Nanobody variants against a nuclear transport factor 2 family protein from Bradyrhizobium

The target is a nuclear transport factor 2 family protein from an unclassified Bradyrhizobium, and the binder is a nanobody.

Target sequence: MKKEEMMTINRDHAAAADHEAVARNVEAFRLAQIAADPKALSVLCSDDLSYSHSSGFLEDKAAFIANATDGKTEFLSIAYKDPTIKIVGPAAIVRFHWMAEMMTDGKKVANSLHILMNWLKQGDEWKLLSRSATKL

Starting nanobody: EVQLVESGGGLVQTGDSLRLSCAASGSVLSTGAAAWFRQAPGKQRELVARVFINGVLEYADFAKVRFTISRDTAKQTVYLQMSSLRPEDTAVYYCAVDSKYVDYWGQGTQVTVSS

Predicted complex (target, then binder):
């Protein structure tokens, strides 16, 4: 196999591996949010996390995890519809329609949002760097 | 339980002013964007004004000269000051708060502007 063909094959494997790793971590984040699991969320999030709600309310990593695990909102389900992942060097752009059912203040409510996530490869691991929600 | 309670509506005459208030329970306005919507009979509900959590304001075209939205997060209240009211402003006015993952709505307050 020629050197140029081997370098192309290695680049394709790295991109496919990155895509697969990001997809796995995106799913793990969905499950961790439903479970309100602070350890799983901490592992998946960058220390530099910026988490933006559709209202414009911003949380850093510590605030996001505290608020996700305080028991005031319980996610009964979260679905990611039509997810896309684009790898751009050490960055990944992830988009999907977020559809959730939750209990808040003792009432079942549903909501749907458009989500942008940016994941960053930090060492060998892909970490959530930023997340922003737009109302549909 | 989060509740939004509108007040200040009523029957007024063309040219009058009204101030609507929306009292929010808890601290929902500390994490939410607040808005006023209105719905006239037979029409779709429409945005009147919004205040984002960072203080940026948004107005519908019909409102941006005559209406002013403001909020007081210490009192957890959002206001709509309406001036130079016209019969076409007759509607039920709703307070809404988009807070993190949940949208909250009030029951509405009737504003009727007579000729």
């Amino acid at each position: 196999m020629k050197k140029e063909e081997m370098m192309t094959i290695n680049r394709d494997h790295a991109a496919a591996a990155d895509h697969e790793a990001v997809a796995r971590n995106v799913e793990a984040f969905r499950l961790a949010q439903i479970a309100a699991d602070p350890k799983a969320l901490s592992v998946l999030c960058s220390d530099d996390l910026s988490y933006s709600h559709s209202s414009g309310f911003l949380e850093d990593k510590a605030a996001f995890i505290a608020n996700a695990t305080d028991g005031k909102t319980e996610f009964l389900s979260i679905a990611y519809k039509d997810p896309t992942i684009k790898i751009v060097g050490p960055a990944a752009i992830v988009r999907f329609h977020w559809m959730a059912e939750m209990m808040t203040d003792g009432k079942k409510v549903a909501n749907s949002l458009h989500i942008l996530m940016n994941w960053l490869k930090q060492g060998d691991e892909w970490k959530l760097l930023s997340r922003s929600a737009t109302k549909l | 339980e989060v509740q939004l309670v509108e007040s200040g509506g009523g029957l007024v005459q063309t040219g009058d002013s009204l101030r609507l208030s929306c009292a929010a329970s808890g601290s929902v306005l500390s994490t939410g964007a607040a808005a006023w919507f209105r719905q006239a009979p037979g029409k779709q509900r429409e945005l009147v004004a919004r205040v984002f959590i960072n203080g940026v304001l948004e107005y519908a075209d019909f409102a941006k000269v005559r209406f002013t939205i403001s909020r007081d997060t210490a009192k957890q209240t959002v206001y709509l000051q309406m001036s130079s009211l016209r019969p076409e402003d007759t509607a039920v006015y709703y307070c809404a708060v988009d807070s993190k993952y949940v949208d909250y709505w009030g029951q509405g307050t009737q504003v009727t502007v007579s000729s």

Every structure and every binding result below came out of a computation; nothing here was measured at the bench.

The first mutation was Ile53 to Val in CDR2, with residues counted straight along the chain. The interface with the target after this change is predicted to be more stable, so the variant became the current lead. Ile53 had packed only against target Phe57. Val53 kept that contact, added target Ser55 and Gly56, and formed a backbone-to-backbone hydrogen bond with Ser55. The smaller side chain may let this stretch of the loop sit closer to the target.

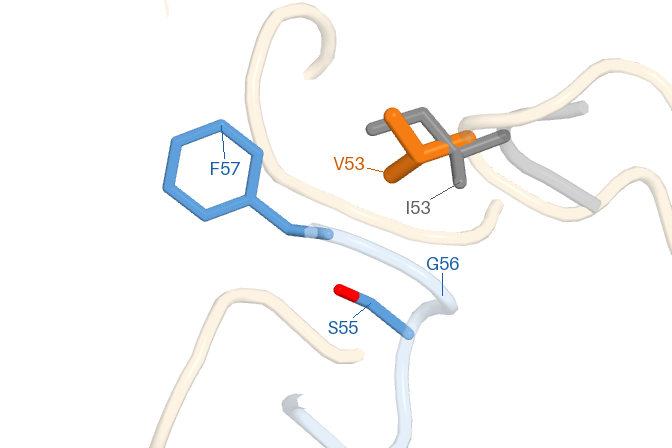
Close-up of binder Ile53 to Val (old side chain gray, new one orange), with target Ser55, Gly56 and Phe57 in blue. Throughout, dashed lines are the polar contacts of just the one model drawn; the text counts only contacts that most of the models share.

Next door in CDR2, Phe52 to Arg was made on that lead. The interface is predicted to be less stable, and the lead stayed as it was. Phe52 had only grazed target Ser54 and Ser55, and Arg52 did no more than that, while neighboring Val53 lost its packing on target Gly56. A likely reason is that the long, charged side chain found no partner to pay for its placement.

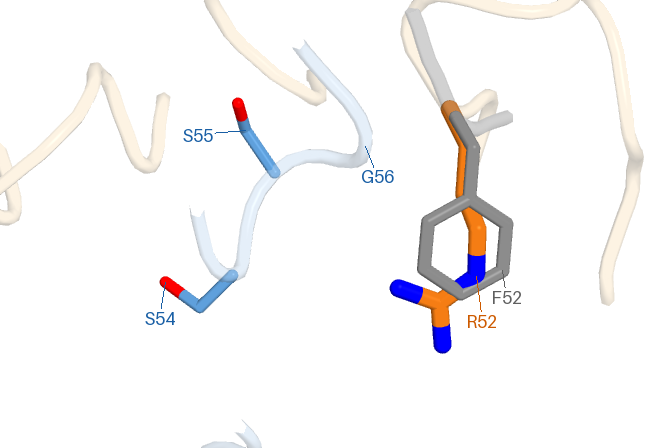
Close-up of binder Phe52 to Arg, with target Ser54, Ser55 and Gly56.

Ala33 to Val, in CDR1, came next. This variant shows much poorer predicted binding and was dropped. Ala33 sits against target Ser55, and with Val33 the model could no longer place the nanobody on the target with any confidence. The extra bulk probably doesn't fit where a single methyl group did.

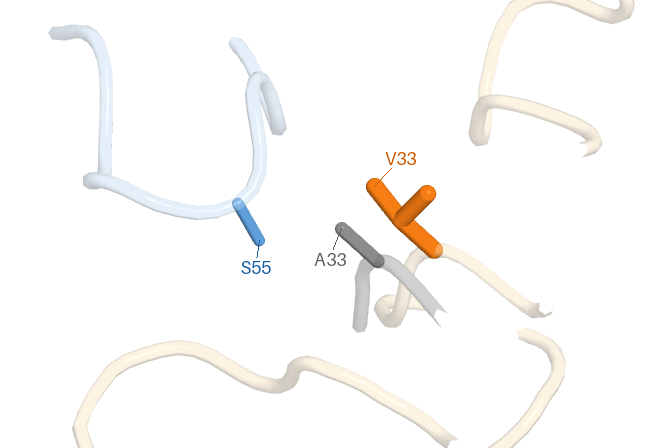
Close-up of binder Ala33 to Val, with target Ser55.

Back at position 52, the mutation was Phe52 to Leu. This binder is predicted to bind about as strongly as the current lead, which was kept. Leu52 made firmer contact with target Ser55 than Phe52 had, but Val53 again lost its packing on target Gly56. Those two small shifts may simply cancel out.

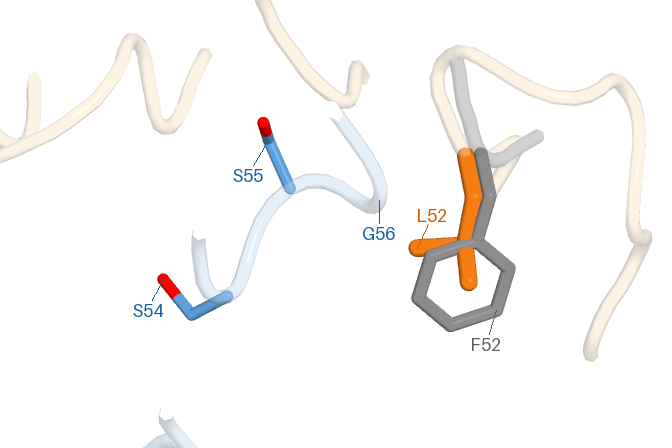
Close-up of binder Phe52 to Leu, with target Ser54, Ser55 and Gly56.

In CDR3, Asp98 was changed to Thr. Compared with the current lead, the predicted advantage goes to the lead. Asp98 had hydrogen-bonded to target Ser54 and formed a salt bridge with target Lys135. Thr98 had only loose contact with Ser54, Ser55 and Lys135. Thr has no charge to offer a lysine, which is the likeliest reason for the decline.

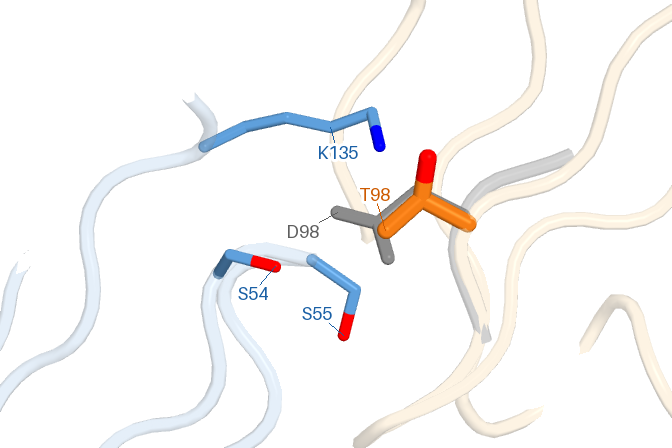
Close-up of binder Asp98 to Thr, with target Ser54, Ser55 and Lys135.

Lys100 to Phe was also in CDR3. The interface after this mutation is predicted to be more stable, and Phe100 was carried forward with Val53 as the current lead. Lys100 had lain against target His53 and Phe57. Phe100 kept both and reached target Asn67 as well, although Asp98 lost some packing on target Lys135. An aromatic ring is plausibly a better match than a charged chain for a surface offering His and Phe.

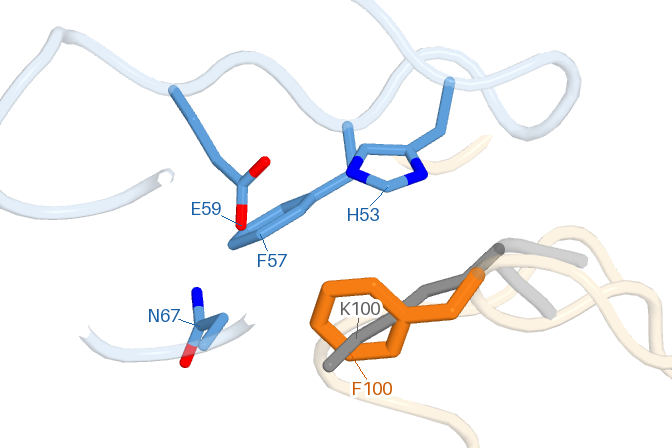
Close-up of binder Lys100 to Phe, with target His53, Phe57, Glu59 and Asn67.

Then Tyr104 to Arg, toward the end of CDR3. Predicted affinity fell a long way from the current lead, so Tyr104 stayed. The surprise is how little Tyr104 had been doing: it made only slight contact with target Thr104. With Arg104 the model gave no trustworthy placement of the nanobody. The listed contacts don't explain a drop of that size.

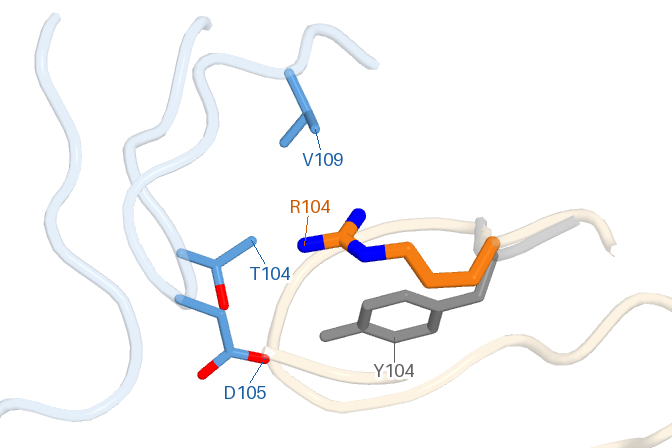
Close-up of binder Tyr104 to Arg, laid onto the earlier design's pose, with target Thr104, Asp105 and Val109.

Asp103 to Asn swapped a charged CDR3 side chain for a neutral one of nearly the same size. This variant shows poorer predicted binding, and the lead was unchanged. Asp103 had formed a salt bridge with target Lys135, and Asn103 still managed a hydrogen bond to that lysine. What went missing was the negative charge, which probably accounts for the loss.

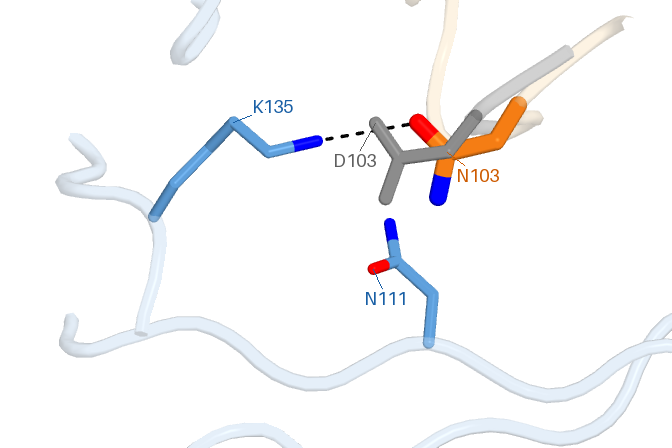
Close-up of binder Asp103 to Asn, with target Asn111 and Lys135.

At the neighboring position, Val102 was changed to Asn. This binder is predicted to bind far more weakly than the current lead. Val102 had packed on target Met102, Thr104 and Val109, and with Asn102 no dependable arrangement of the complex came out. Asn is close to Val in size but polar, so it's likely a poor fit beside Met and Val.

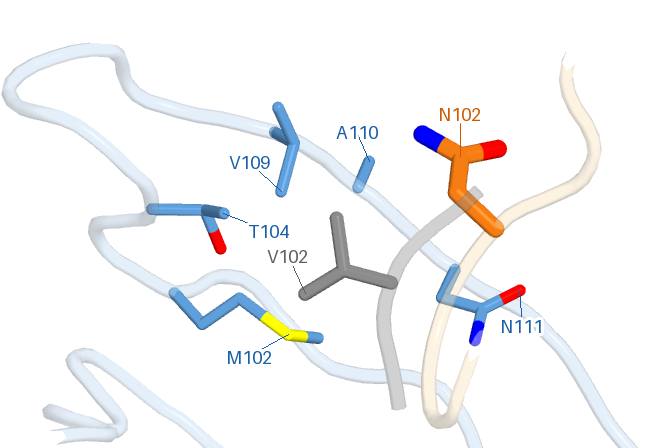
Close-up of binder Val102 to Asn, with target Met102, Thr104, Val109, Ala110 and Asn111.

The same residue was then taken the other way, Val102 to Phe. The current lead came out far ahead in the prediction. Phe102 is hydrophobic, as Val is, yet the model again couldn't settle the nanobody against target Met102, Thr104 and Val109. Here size is the plausible culprit, since a Phe ring is much larger than a Val side chain.

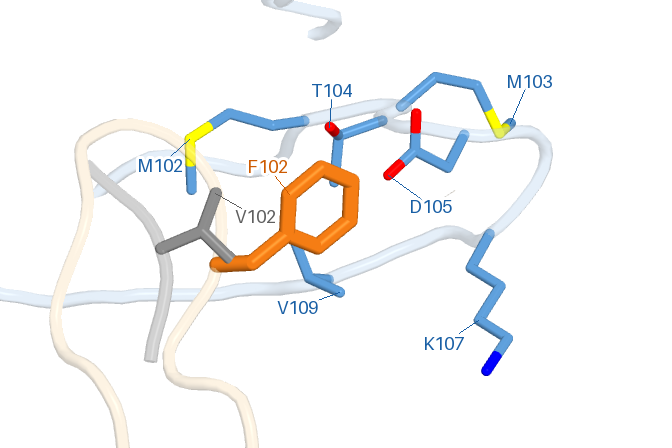
Close-up of binder Val102 to Phe, laid onto the earlier design's pose, with target Met102, Met103, Thr104, Asp105, Lys107 and Val109.

Thr31 to Ser, in CDR1, removed one methyl group. The interface is predicted to be about as stable as before, and the lead kept its Thr. Both residues used their backbone to hydrogen-bond to target Ser55, and both packed on target Phe57. Asp98 also picked up a contact with Ser55. With the main contacts intact, a tie is no great surprise.

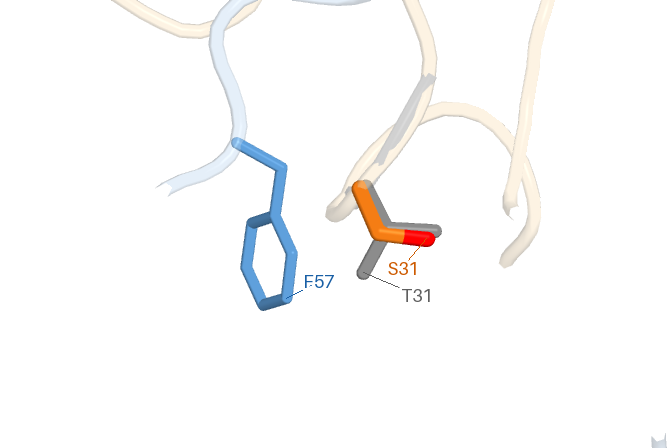
Close-up of binder Thr31 to Ser, with target Phe57.

Position 52 came up once more, this time as Phe52 to Lys on the lead with Val53 and Phe100. Predicted affinity improved on the current lead, and Lys52 was carried forward. Phe52 had barely met target Ser54 and Ser55. The Lys52 side chain hydrogen-bonded to the backbone of Ser54 and packed on Ser55. Elsewhere, Tyr101 gained packing on target Thr73, while Glu1 ended up near target Asp105, a pairing of like charges. The new hydrogen bond is the likeliest source of the gain. Arg52 had carried the same charge without making such a bond, so charge alone doesn't seem to be enough.

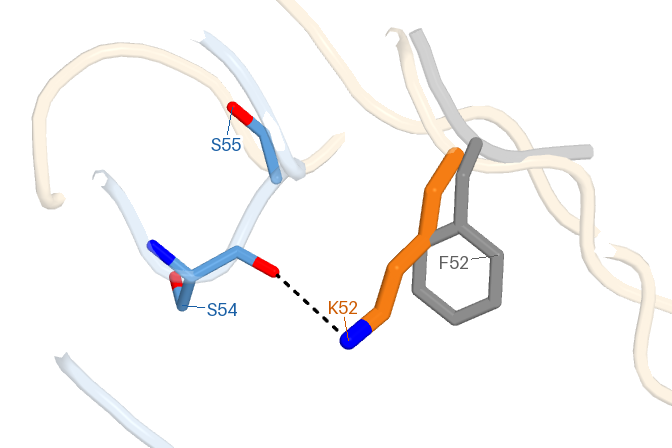
Close-up of binder Phe52 to Lys, with target Ser54 and Ser55.

Tyr101 to Ile hit the busiest residue in CDR3. This variant shows far poorer predicted binding. Tyr101 had hydrogen-bonded to target Gln33 and Tyr51, packed on Tyr51, His53, Thr73, Phe75, Trp98 and Met102, and made a backbone hydrogen bond to Asn111. With Ile101 the predicted complex lost any reliable form. Ile is hydrophobic but has neither the hydroxyl nor the aromatic ring, and losing both probably cost a lot.

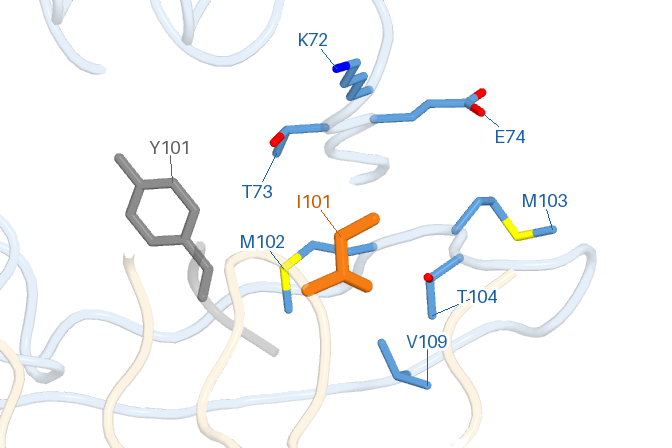
Close-up of binder Tyr101 to Ile, laid onto the earlier design's pose, with target Lys72, Thr73, Glu74, Met102, Met103, Thr104 and Val109.

Val56 to Asn, in CDR2, was a different sort of test. This binder is predicted to bind about as strongly as the current lead, which stayed put. Neither Val56 nor Asn56 had a lasting contact with the target, so there was little for the mutation to disturb.

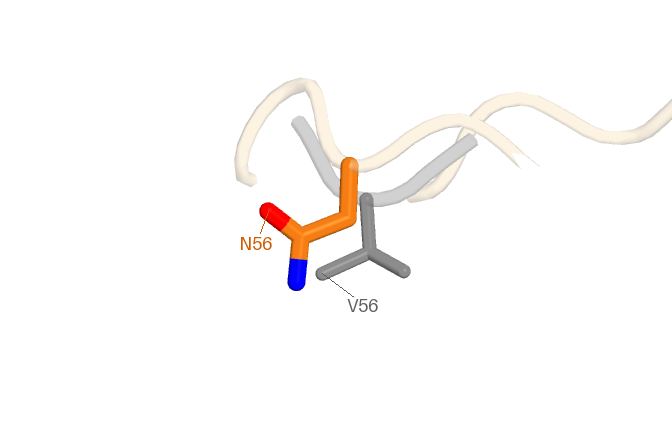
Close-up of binder Val56 to Asn, with no target residue near enough to be drawn.

Val53, itself a product of the first mutation, was changed to Ser. Against the current lead the prediction is a tie, and Val53 was kept. Ser53 held on to the backbone-to-backbone hydrogen bond with target Ser55 and the packing on Phe57, but no longer packed on Ser55 or Gly56. Tyr101 lost its contact with target Thr73, and Glu1 was no longer crowding target Asp105. The preserved backbone bond may be why so little changed.

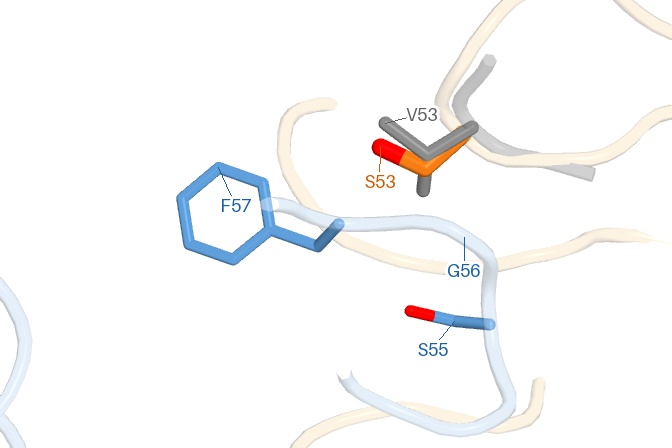
Close-up of binder Val53 to Ser, with target Ser55, Gly56 and Phe57.

Asp103 to Asn was then repeated, now on the lead that also carried Lys52. The interface is predicted to be much less stable, a bigger drop than the first time. As before, a salt bridge with target Lys135 gave way to a hydrogen bond. Asp98 gained packing on Lys135, but Tyr101 lost target Thr73 and Val102 lost target Val109. The missing charge is again the simplest explanation, though it doesn't say why the penalty grew.

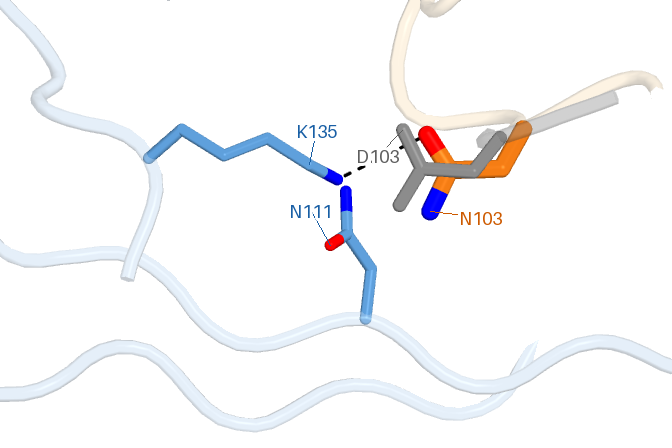
Close-up of binder Asp103 to Asn on the later lead, with target Asn111 and Lys135.

Asp98 to Lys reversed the charge at a position where Thr had already been tried. Predicted affinity dropped far below the current lead. Asp98 had hydrogen-bonded to target Ser54 and paired with target Lys135; with Lys98 the model had no convincing way to dock the nanobody. Two lysines facing each other would be expected to repel.

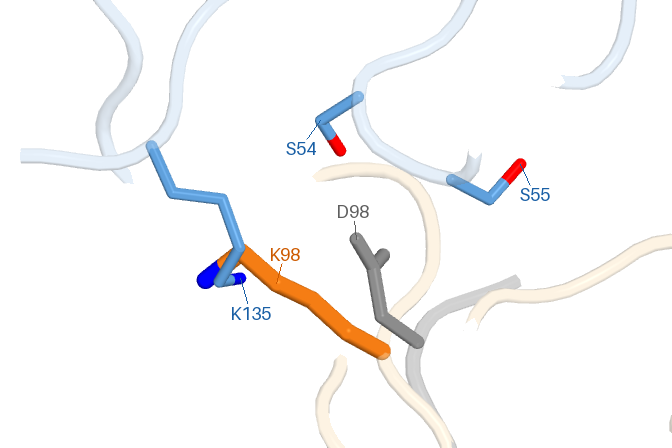
Close-up of binder Asp98 to Lys, laid onto the earlier design's pose, with target Ser54, Ser55 and Lys135.

That leaves the lead with Lys52, Val53 and Phe100 as the best overall, predicted to bind far better than the starting nanobody, with moderate confidence in its modelled interface.

Final nanobody: EVQLVESGGGLVQTGDSLRLSCAASGSVLSTGAAAWFRQAPGKQRELVARVKVNGVLEYADFAKVRFTISRDTAKQTVYLQMSSLRPEDTAVYYCAVDSFYVDYWGQGTQVTVSS

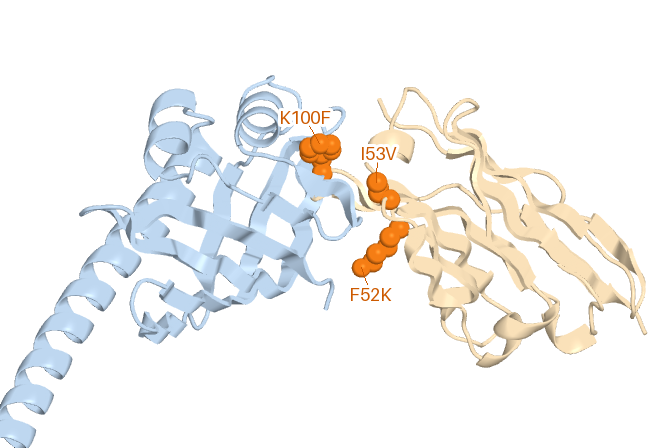
The whole final complex, target in pale blue and nanobody in pale orange, with the side chains that differ from the start shown as orange spheres.

So what does this target want from a binder? The predictions favor a CDR3 that does most of the work. Keep Tyr at 101, where a ring and a hydroxyl both have partners. Keep Val at 102, since a polar side chain of similar size and a large aromatic one both failed there. Keep Asp at 98 and 103, facing target Lys135: neutral replacements were worse at both, and a positive charge at 98 was worse still. At 100, an aromatic side chain suits target His53 and Phe57 better than Lys did.

Around target Ser54 and Ser55, the predictions favor small residues and backbone hydrogen bonds. Ala33 shouldn't grow to Val, Thr or Ser will do at 31, and Val or Ser will do at 53. Lys is the best choice seen at 52, where Leu only matched Phe and Arg was worse, though Arg and Leu were tried before Phe100 was in place. Position 56 tolerated Asn and looks free to vary. Leave Tyr104 alone as far as Arg goes, even though the contacts don't show why.